The target is malate dehydrogenase from Pleosporales.

Target sequence: MRTSIFFTAIALIPFAMSAPSRRPSFYPRQNCENGTADTTTPDEPTESTTPLCDLSGVQQPHSSLPPPTADMSLVLVALGQGTQNYTCSNATAIPSSIGAVAQLFNASCELSSNPTAGTASLGSIEETASIGAHFFLDNTTPDFDILGLGNTVAKKIDDVPAPDDATKNVKWLRLEAQTGSSSDVKMVYRLNTVGGMAPASCAGMAPGEVVTVEYEAQYWIYT

Starting minibinder sequence: MRLFSEKTTFTLLKNAVAVYRRSGYGSEAFRAFMRFLLAEFQSFDTDGLTDEEQEVVEEARRYLR

Predicted complex (target, then binder):
């Protein structure tokens, strides 16, 4: 079923990502299918997390990012696999990020069983069904669309270099959920990154050329 | 107005198609994003598409039917 739009954005960003539950903002408040979907309802989510994986006590890898606050709960760790994309305005420029496109996979059970699991050890999860996607609404606005959680529009509020191999591995990020999200997500951290860094310079690139670099990362998602 | 260059739009469209192919994930939000990218890419005034560009456009259209 193609539904035209879940939301309309104002102005400059035509991709309006919307959720079935209606809060104001640019998300439509109603899913017209089935006639359900209200705040009153059942908590019968039908999602790939049907077997619960206990994330209580799972702590983030050590970093200088500000940690989640005490009122936040870790509800999902997702493995992201995809590309980081960059433009070069000319050969003497530094590559400029234009964002990611990635598949998301549920890594919660793996992290609950082995909280220190590195991203490279999670490769078998990529053979499972994707739980969602990560992309950008513009050059600076990450979006996470996740089955069972909803859509989260976020903003980067902190970053640090990856602790290992920072010339190859994209920065670790702290992303704050913004108005217009349909989910209850408060914060998303990008951690345990592998790959994705642009070349150090645009030397040899034609003006306007896009450089695409493969990456993987863990997205630690808090409500 | 346009948010991305032609090269960027195509790259994002190609990556979006790849996400759809691997997972079959078709949230309404993701379909709207892919539909927007397809429309934006096709709005550029190019003499013709490469074989790769044609393949990506055709695949996107199949997923969006």
């Amino acid at each position: 079923m193609r539904t035209s739009i879940f939301f309309t954005a104002i102005a400059l960003i035509p991709f309006a990502m919307s959720a079935p539950s209606r809060r104001p903002s640019f998300y439509p408040r109603q899913n017209c299918e089935n006639g359900t979907a209200d705040t009153t309802t059942p908590d019968e989510p039908t999602e790939s997390t049907t077997p619960l994986c206990d994330l209580s006590g799972v702590q983030q890898p050590h970093s200088s990012l500000p940690p989640p606050t005490a009122d936040m709960s870790l509800v999902l760790v997702a493995l992201g696999q995809g590309t980081q994309n960059y433009t070069c305005s000319n050969a003497t420029a530094i590559p400029s990020s234009i964002g990611a496109v990635a598949q998301l996979f549920n890594a919660s059970c793996e992290l609950s069983s082995n909280p220190t699991a590195g991203t490279a050890s999670l490769g078998s999860i990529e053979e499972t069904a994707s739980i969602g996607a990560h992309f950008f609404l513009d050059n600076t606005t990450p979006d996470f669309d996740i089955l069972g959680l909803g859509n989260t529009v976020a903003k980067k509020i902190d970053d640090v270099p990856a602790p290992d191999d920072a010339t190859k591995n994209v920065k670790w990020l702290r992303l704050e959920a913004q108005t217009g999200s349909s989910s209850d997500v408060k914060m998303v951290y990008r951690l345990n990154t592998v790959g994705g860094m642009a070349p150090a310079s645009c030397a040899g690139m034609a003006p306007g050329e896009v450089v695409t670099v493969e990456y993987e990362a863990q997205y630690w998602i808090y409500t | 107005m346009r948010l991305f260059s032609e090269k960027t739009t195509f790259t994002l469209l190609k990556n979006a198609v790849a996400v759809y192919r691997r997972s079959g994930y078709g949230s309404e939000a993701f379909r709207a994003f892919m539909r927007f990218l397809l429309a934006e890419f096709q709005s550029f005034d190019t003499d013709g598409l490469t074989d790769e560009e044609q393949e990506v456009v055709e695949e996107a259209r199949r997923y969006l039917r």

All structures and binding effects described here come from computation, not experiment.

The first step makes three replacements in the binder: Tyr25 to Phe in a loop, Ala29 to Ser in helix 2 and Arg61 to Lys in helix 3. Predicted affinity is essentially unchanged. Neither version can be placed on the target with confidence, so there are no contacts to compare. The starting design remains the baseline, the design on which the next step builds.

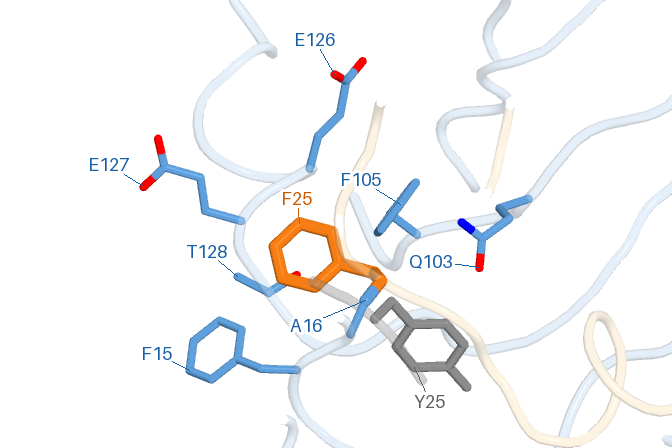
Binder Tyr25 to Phe near target Gln103, Phe105 and Glu126, with the old side chain gray, the new one orange and target residues blue. These views use one predicted model apiece and draw its polar contacts as dashes; the text goes by what most predictions agree on, which may be fewer bonds.

Next, Val19 to Leu in helix 1 is computed to be neutral. The binder still has no reliable position on the target, and the baseline stays.

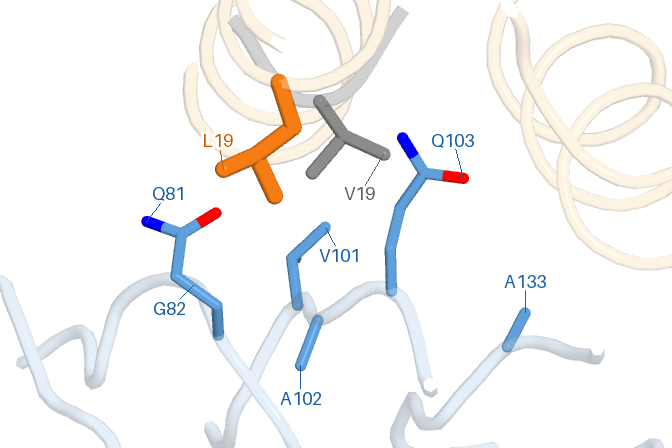
Binder Val19 to Leu, with target Val101, Ala102 and Gln103.

Asn15 to Gln, also in helix 1, is predicted to strengthen binding greatly. A well-defined complex now appears, in which Gln15 hydrogen-bonds to target Thr83, Asn85 and Thr212 and rests against Val101, all strand residues. Glutamine carries the same amide as asparagine on a chain one methylene longer, which plausibly fits it better to this polar cluster. This design becomes the baseline.

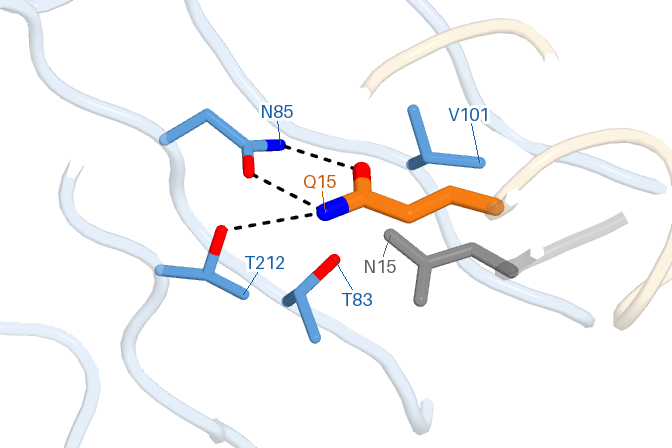
Binder Asn15 to Gln, with target Thr83, Asn85, Val101 and Thr212.

With Thr8 to Asn in helix 1, predicted affinity falls sharply. Both side chains lie against target Ile98, but the binder shifts and its Gln15 loses the hydrogen bonds to target Asn85 and Thr212. New packing against target Thr83 and Leu147 apparently cannot compensate. The cost of a replacement may thus appear at another residue. Thr8 stays.

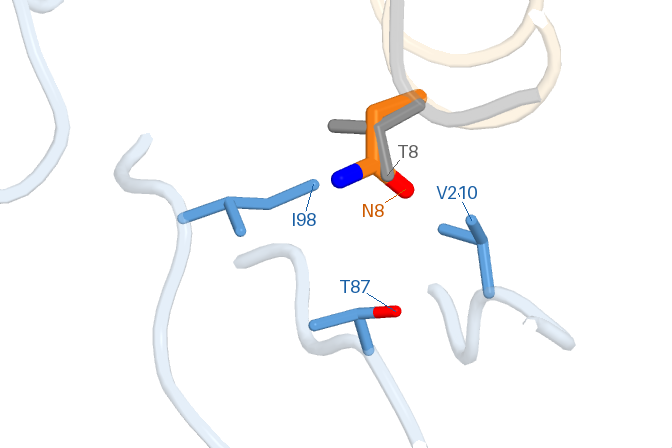
Binder Thr8 to Asn, with target Thr87, Ile98 and Val210.

Ala29 to Ser, tried alone in helix 2, is expected to reduce affinity. Alanine sits against target Asp145 and makes a backbone hydrogen bond to it. Serine instead bonds to target Asn151 as the binder moves. Giving up Asp145 looks like a poor trade, and the replacement is dropped.

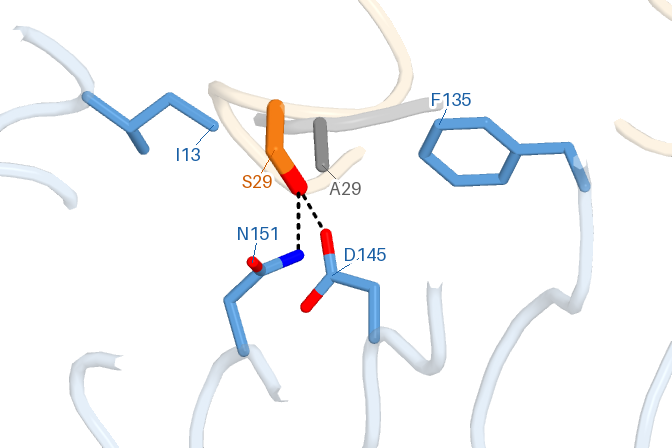
Binder Ala29 to Ser, with target Phe135, Asp145 and Asn151.

Val19 to Leu returns, now alongside Gln15, and is computed to be strongly unfavorable. Valine contacts target Gln103, whereas leucine meets target Gly82, Val101 and Ala102. Binder Phe4 also gains contact with target Asp138, and binder Phe33 with target Val101. Despite these additions, the larger side chain may push this particular baseline into a poorer position. Valine is retained.

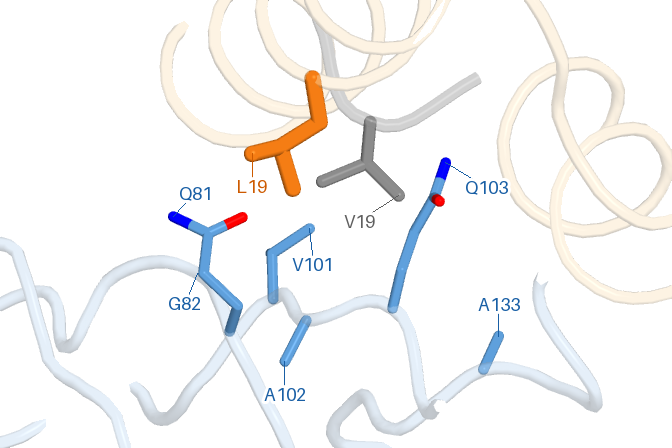
Binder Val19 to Leu, with target Gly82, Val101, Ala102 and Gln103.

The next step combines Val19 to Asn, Arg22 to Ile and Ser23 to Asp, all in helix 1, and is predicted to weaken binding severely. In the baseline, Val19 packs against target Gln103, Arg22 hydrogen-bonds to target Gln81, and Ser23 grazes target Gln103 and Ser130. The variant can no longer be placed reliably, so no single replacement can be blamed. All three are discarded.

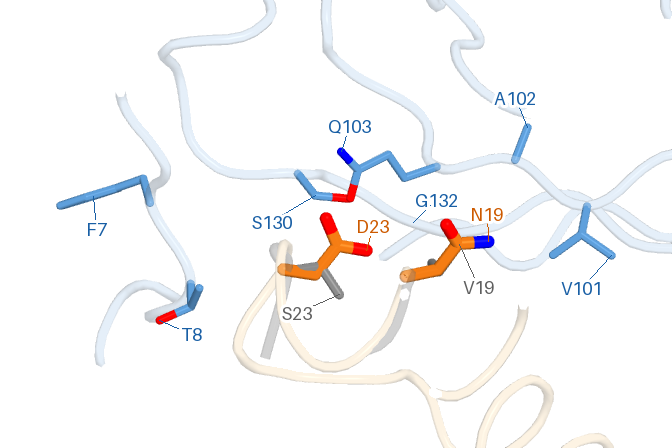
Binder Val19 to Asn and Ser23 to Asp, overlaid on the earlier pose, with target Val101, Gln103 and Ser130.

Thr8 to Ala in helix 1, Tyr25 to Phe in the loop and Glu28 to Arg in helix 2 are together expected to enhance affinity. Tyr25 lay against target Gly132 and Ala133; Phe25 keeps these and adds Ile131, Asp145 and Leu147. Shedding the hydroxyl may let the ring settle into this largely nonpolar patch.

Ala8 only brushes target Thr87, Ile98 and Val210, and Arg28 has no lasting contact where Glu28 skimmed target Asp145. As the binder moves, its Leu12 gains contact with target Ile98, and its Gln15 packs against target Thr83. Phe25 is a plausible contributor, but this step does not isolate it. All three replacements enter the baseline.

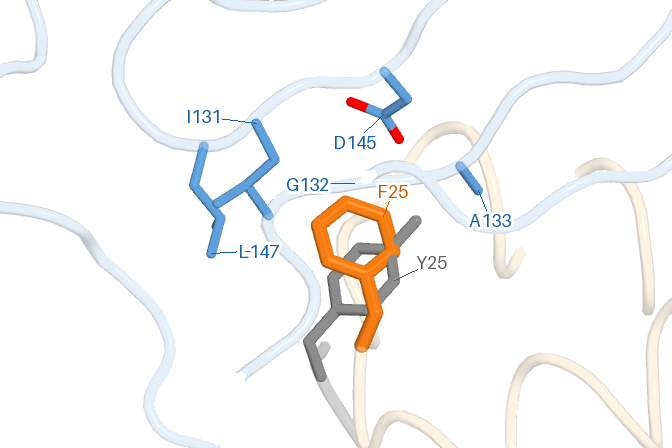
Binder Tyr25 to Phe, the old binder overlaid on the new pose, with target Ile131, Gly132, Ala133, Asp145 and Leu147.

Thr11 to Pro in helix 1 is predicted to be very harmful. Either residue contacts target Val210. Binder Lys7 gains contacts with target Pro207 and Gly208, while binder Ala29 loses its packing against target Asn151. Proline lacks the backbone NH that a helix uses for hydrogen bonding, so distortion of helix 1 is a reasonable guess at the cause. Thr11 is kept.

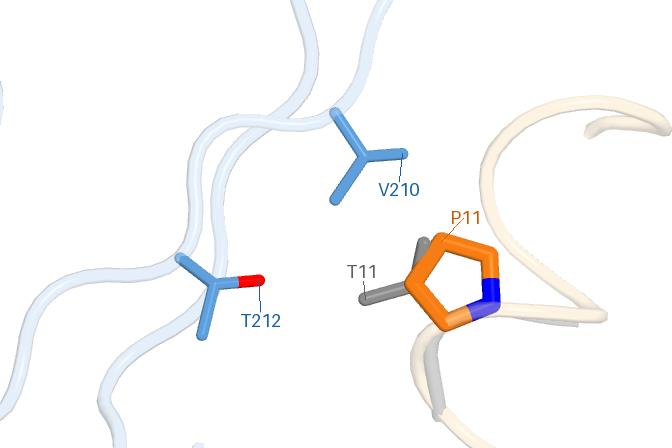
Binder Thr11 to Pro, the old binder overlaid on the new pose, with target Val210 and Thr212.

After Phe4 to Tyr, in the loop before helix 1, predicted affinity rises. Both rings rest on target Ile98, and although the binder shifts, no hydrogen bond appears for the added hydroxyl. The contacts do not explain the gain. Tyr4 is carried forward.

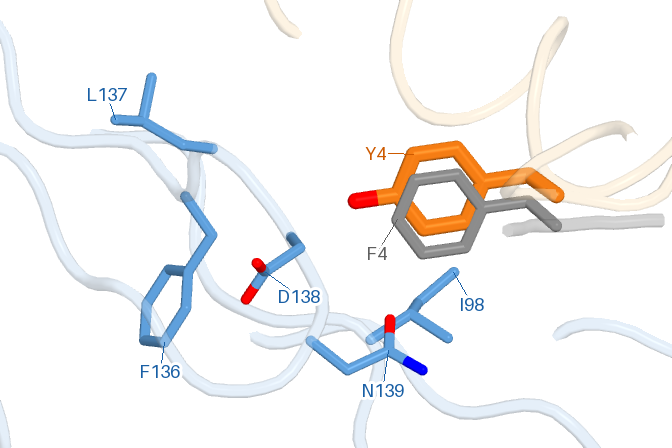
Binder Phe4 to Tyr, with target Ile98, Leu137 and Asp138.

Gln42 to Glu in helix 2 is predicted to be harmless but no help. Neither side chain holds a contact with the target, which probably explains why the added charge matters little. The baseline is unchanged.

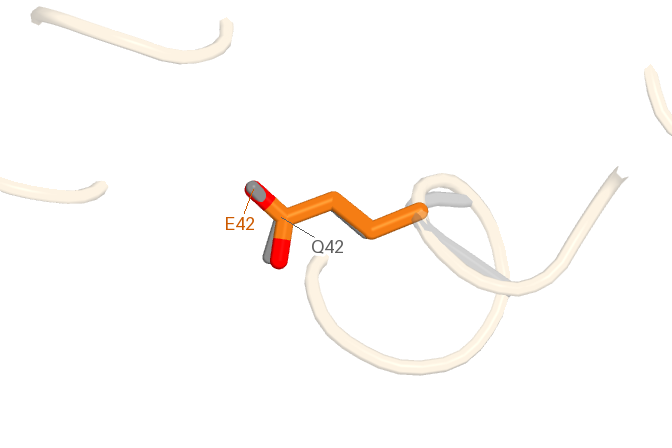
Binder Gln42 to Glu, the old binder overlaid on the new pose, with no target residue near enough to draw.

Three reversions follow together, Tyr4 to Phe, Gln15 to Asn and Phe25 to Tyr, and predicted affinity falls steeply. Phe4 keeps target Ile98 and adds Asp138. Asn15 hydrogen-bonds to target Asn85 and Thr212, so the shorter amide can reach this cluster, but it lacks the bond to Thr83 and the packing on Val101 that glutamine has in this baseline.

Tyr25 leaves the patch around target Ile131 and Leu147, making only a backbone hydrogen bond to target Gln103. Binder Ala29 also loses its backbone bond to target Asp145. Any of these losses could contribute, and none of the reversions is kept.

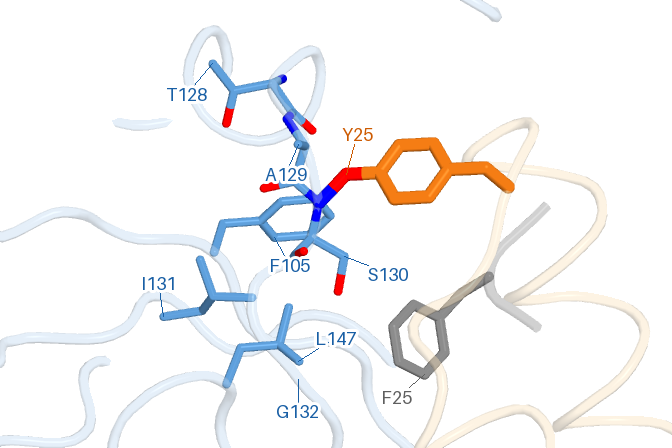
Binder Phe25 to Tyr, with target Ser130, Ile131, Gly132 and Leu147.

Val19 to Ala and Ser23 to Ala in helix 1, joined by Phe25 to His in the loop, are computed to be highly unfavorable. Ala19 scarcely reaches target Gln103, where valine packed, and position 23 stays marginal. His25 gives up the whole patch that phenylalanine covered for a glancing contact with target Ser130. Binder Ala29 and Phe30 both lose their backbone bonds to target Asp145. A smaller residue at 19 and a more polar ring at 25 may together loosen this region. The baseline stands.

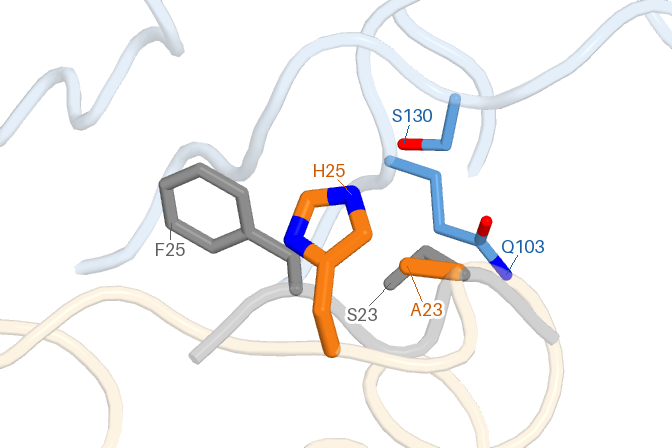
Binder Phe25 to His and Ser23 to Ala, the old binder overlaid on the new pose, with target Gln103 and Ser130.

Leu12 to Tyr and Arg22 to His in helix 1, with Phe33 to Trp in helix 2, are expected to reduce affinity substantially. Tyr12 retains leucine's contacts with target Asn85 and Ile98 and hydrogen-bonds to the target backbone at Ile98, Gly99 and Ala100. Trp33 retains target Val101 and Phe135 and bonds to the backbone of Phe136.

His22, however, keeps only target Gln103, losing arginine's contact with Phe105 and its bonds to the backbone of Glu126 and Thr128. Binder Tyr4 also parts from target Ile98, and binder Ala29 from target Asp145. The new hydrogen bonds seem not to repay these losses, and the set is dropped.

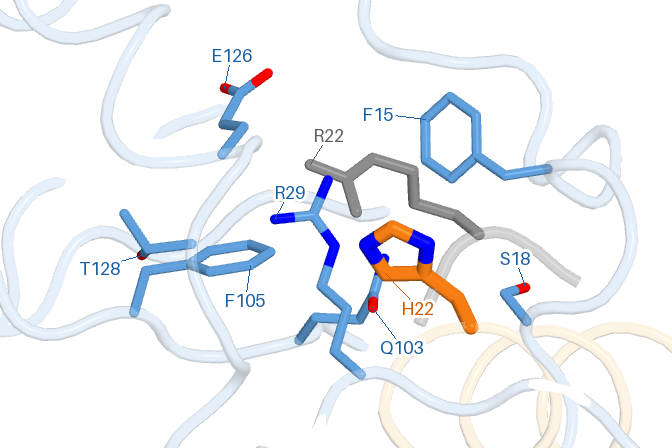
Binder Arg22 to His, with target Gln103, Phe105, Glu126 and Thr128.

Arg28 to Glu, a reversion in helix 2, leaves predicted affinity about level. In this comparison either residue only skims target Asp145. Since reversing the charge does so little, the earlier gain from the set containing Arg28 probably came from position 8, position 25 or both. Arg28 remains.

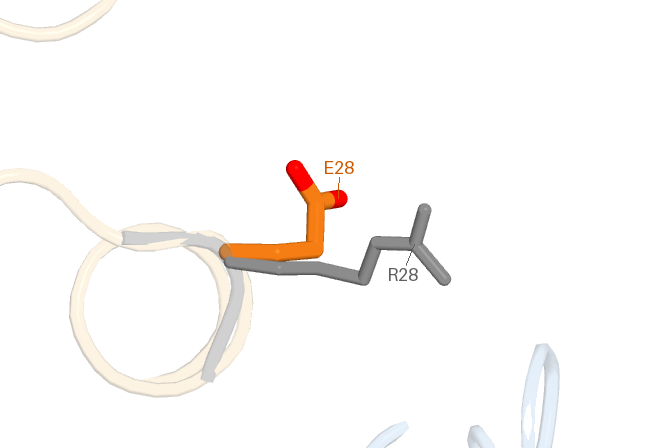
Binder Arg28 to Glu, the old binder overlaid on the new pose, with no target residue in drawing range.

Ala29 to Ser, repeated on the current baseline, is computed to be neutral. Serine again hydrogen-bonds to target Asn151, but now preserves alanine's packing against target Asp145 and Asn151 and the backbone bond to Asp145. This suggests that its earlier cost came from losing Asp145. With nothing gained, Ala29 stays.

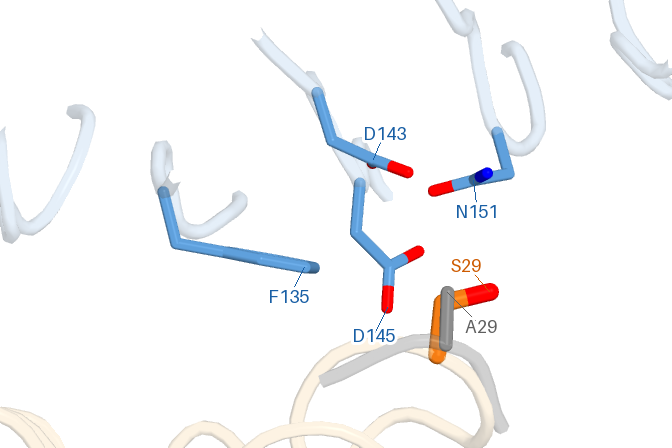
Binder Ala29 to Ser, with target Phe135, Asp143, Asp145 and Asn151.

Ala8 to Glu and Val19 to Leu in helix 1, together with Phe33 to Trp in helix 2, are predicted to strengthen binding. Where alanine hardly reached the target, Glu8 hydrogen-bonds to target Thr87 and lies against Thr87 and Ile98. Leu19 keeps target Gln103 this time and adds Ala102 and Ala133. Trp33 preserves the packing on target Val101 and Phe135 and bonds to the backbone of Phe136, as its indole NH allows.

Binder Arg22 gains a hydrogen bond to target Gln103 and binder Ser23 settles against that residue, while binder Tyr4 and Leu12 lose contact with target Ile98 and Asn85, respectively. Leu19 and Trp33 each appeared in an unfavorable variant earlier, so context seems to matter, and credit belongs to the combination. It becomes the baseline.

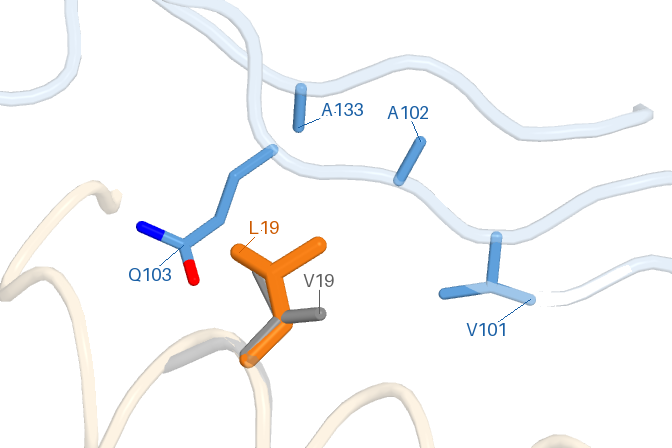
Binder Val19 to Leu, the old binder overlaid on the new pose, with target Val101, Ala102, Gln103 and Ala133.

Gln42 to Glu is tried again and is expected to have little effect on affinity. This helix 2 position still makes no persistent target contact with either side chain, and Gln42 is kept.

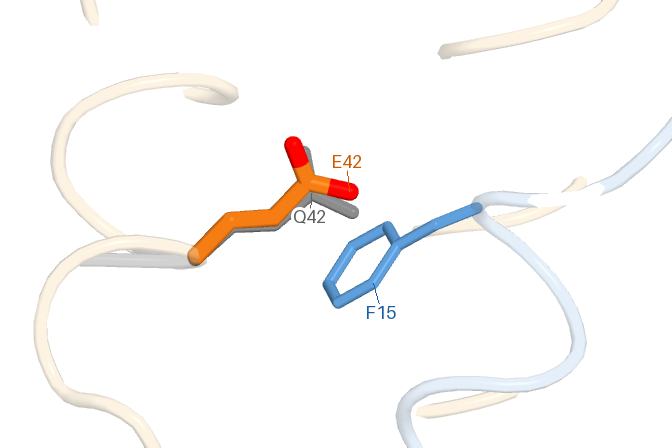
Binder Gln42 to Glu, the old binder overlaid on the new pose, with target Phe15.

The best design overall differs from the start by Phe4 to Tyr, Thr8 to Glu, Asn15 to Gln, Val19 to Leu, Tyr25 to Phe, Glu28 to Arg and Phe33 to Trp. It has a confidently modelled interface and is predicted to bind far more strongly than the starting design.

Its sequence: MRLYSEKETFTLLKQAVALYRRSGFGSRAFRAWMRFLLAEFQSFDTDGLTDEEQEVVEEARRYLR

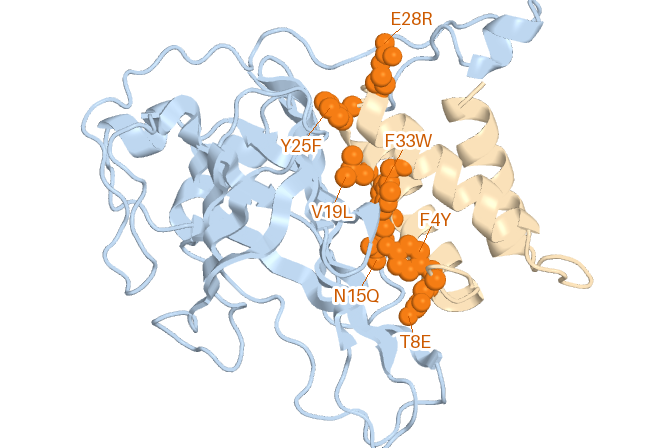
The whole final complex, with the target pale blue, the binder pale orange and side chains that differ from the start as orange spheres.

The predictions favor a binder that lays two helices and their connecting loop against the target's strands. In helix 1, the clearest preference is glutamine at 15, whose amide meets target Thr83, Asn85 and Thr212. Binder Thr11 and Leu12 cover target Val210 and Ile98, and binder Arg22 engages target Gln103. In the loop, the favored designs carry a nonpolar phenylalanine at 25, against target Ile131, Ala133 and Leu147. In helix 2, they keep a small residue at 29 and backbone bonds from 29 and 30 to target Asp145.

Glutamate at 8, leucine at 19 and tryptophan at 33 are favored as a set, supplying a long polar chain, aliphatic packing and an aromatic hydrogen-bond donor. Tyrosine at 4 is predicted to help for no evident reason, while the replacements at 28 and 42 matter little when made alone.

The predictions argue against proline at 11, asparagine at 8 and leucine at 19 on its own. With less certainty, because they were tested in groups, they also disfavor alanine or asparagine at 19, loss of arginine at 22 and more polar rings at 25. Added contacts tend not to raise predicted affinity when they cost the binder its Gln15 hydrogen bonds or its hold on target Asp145.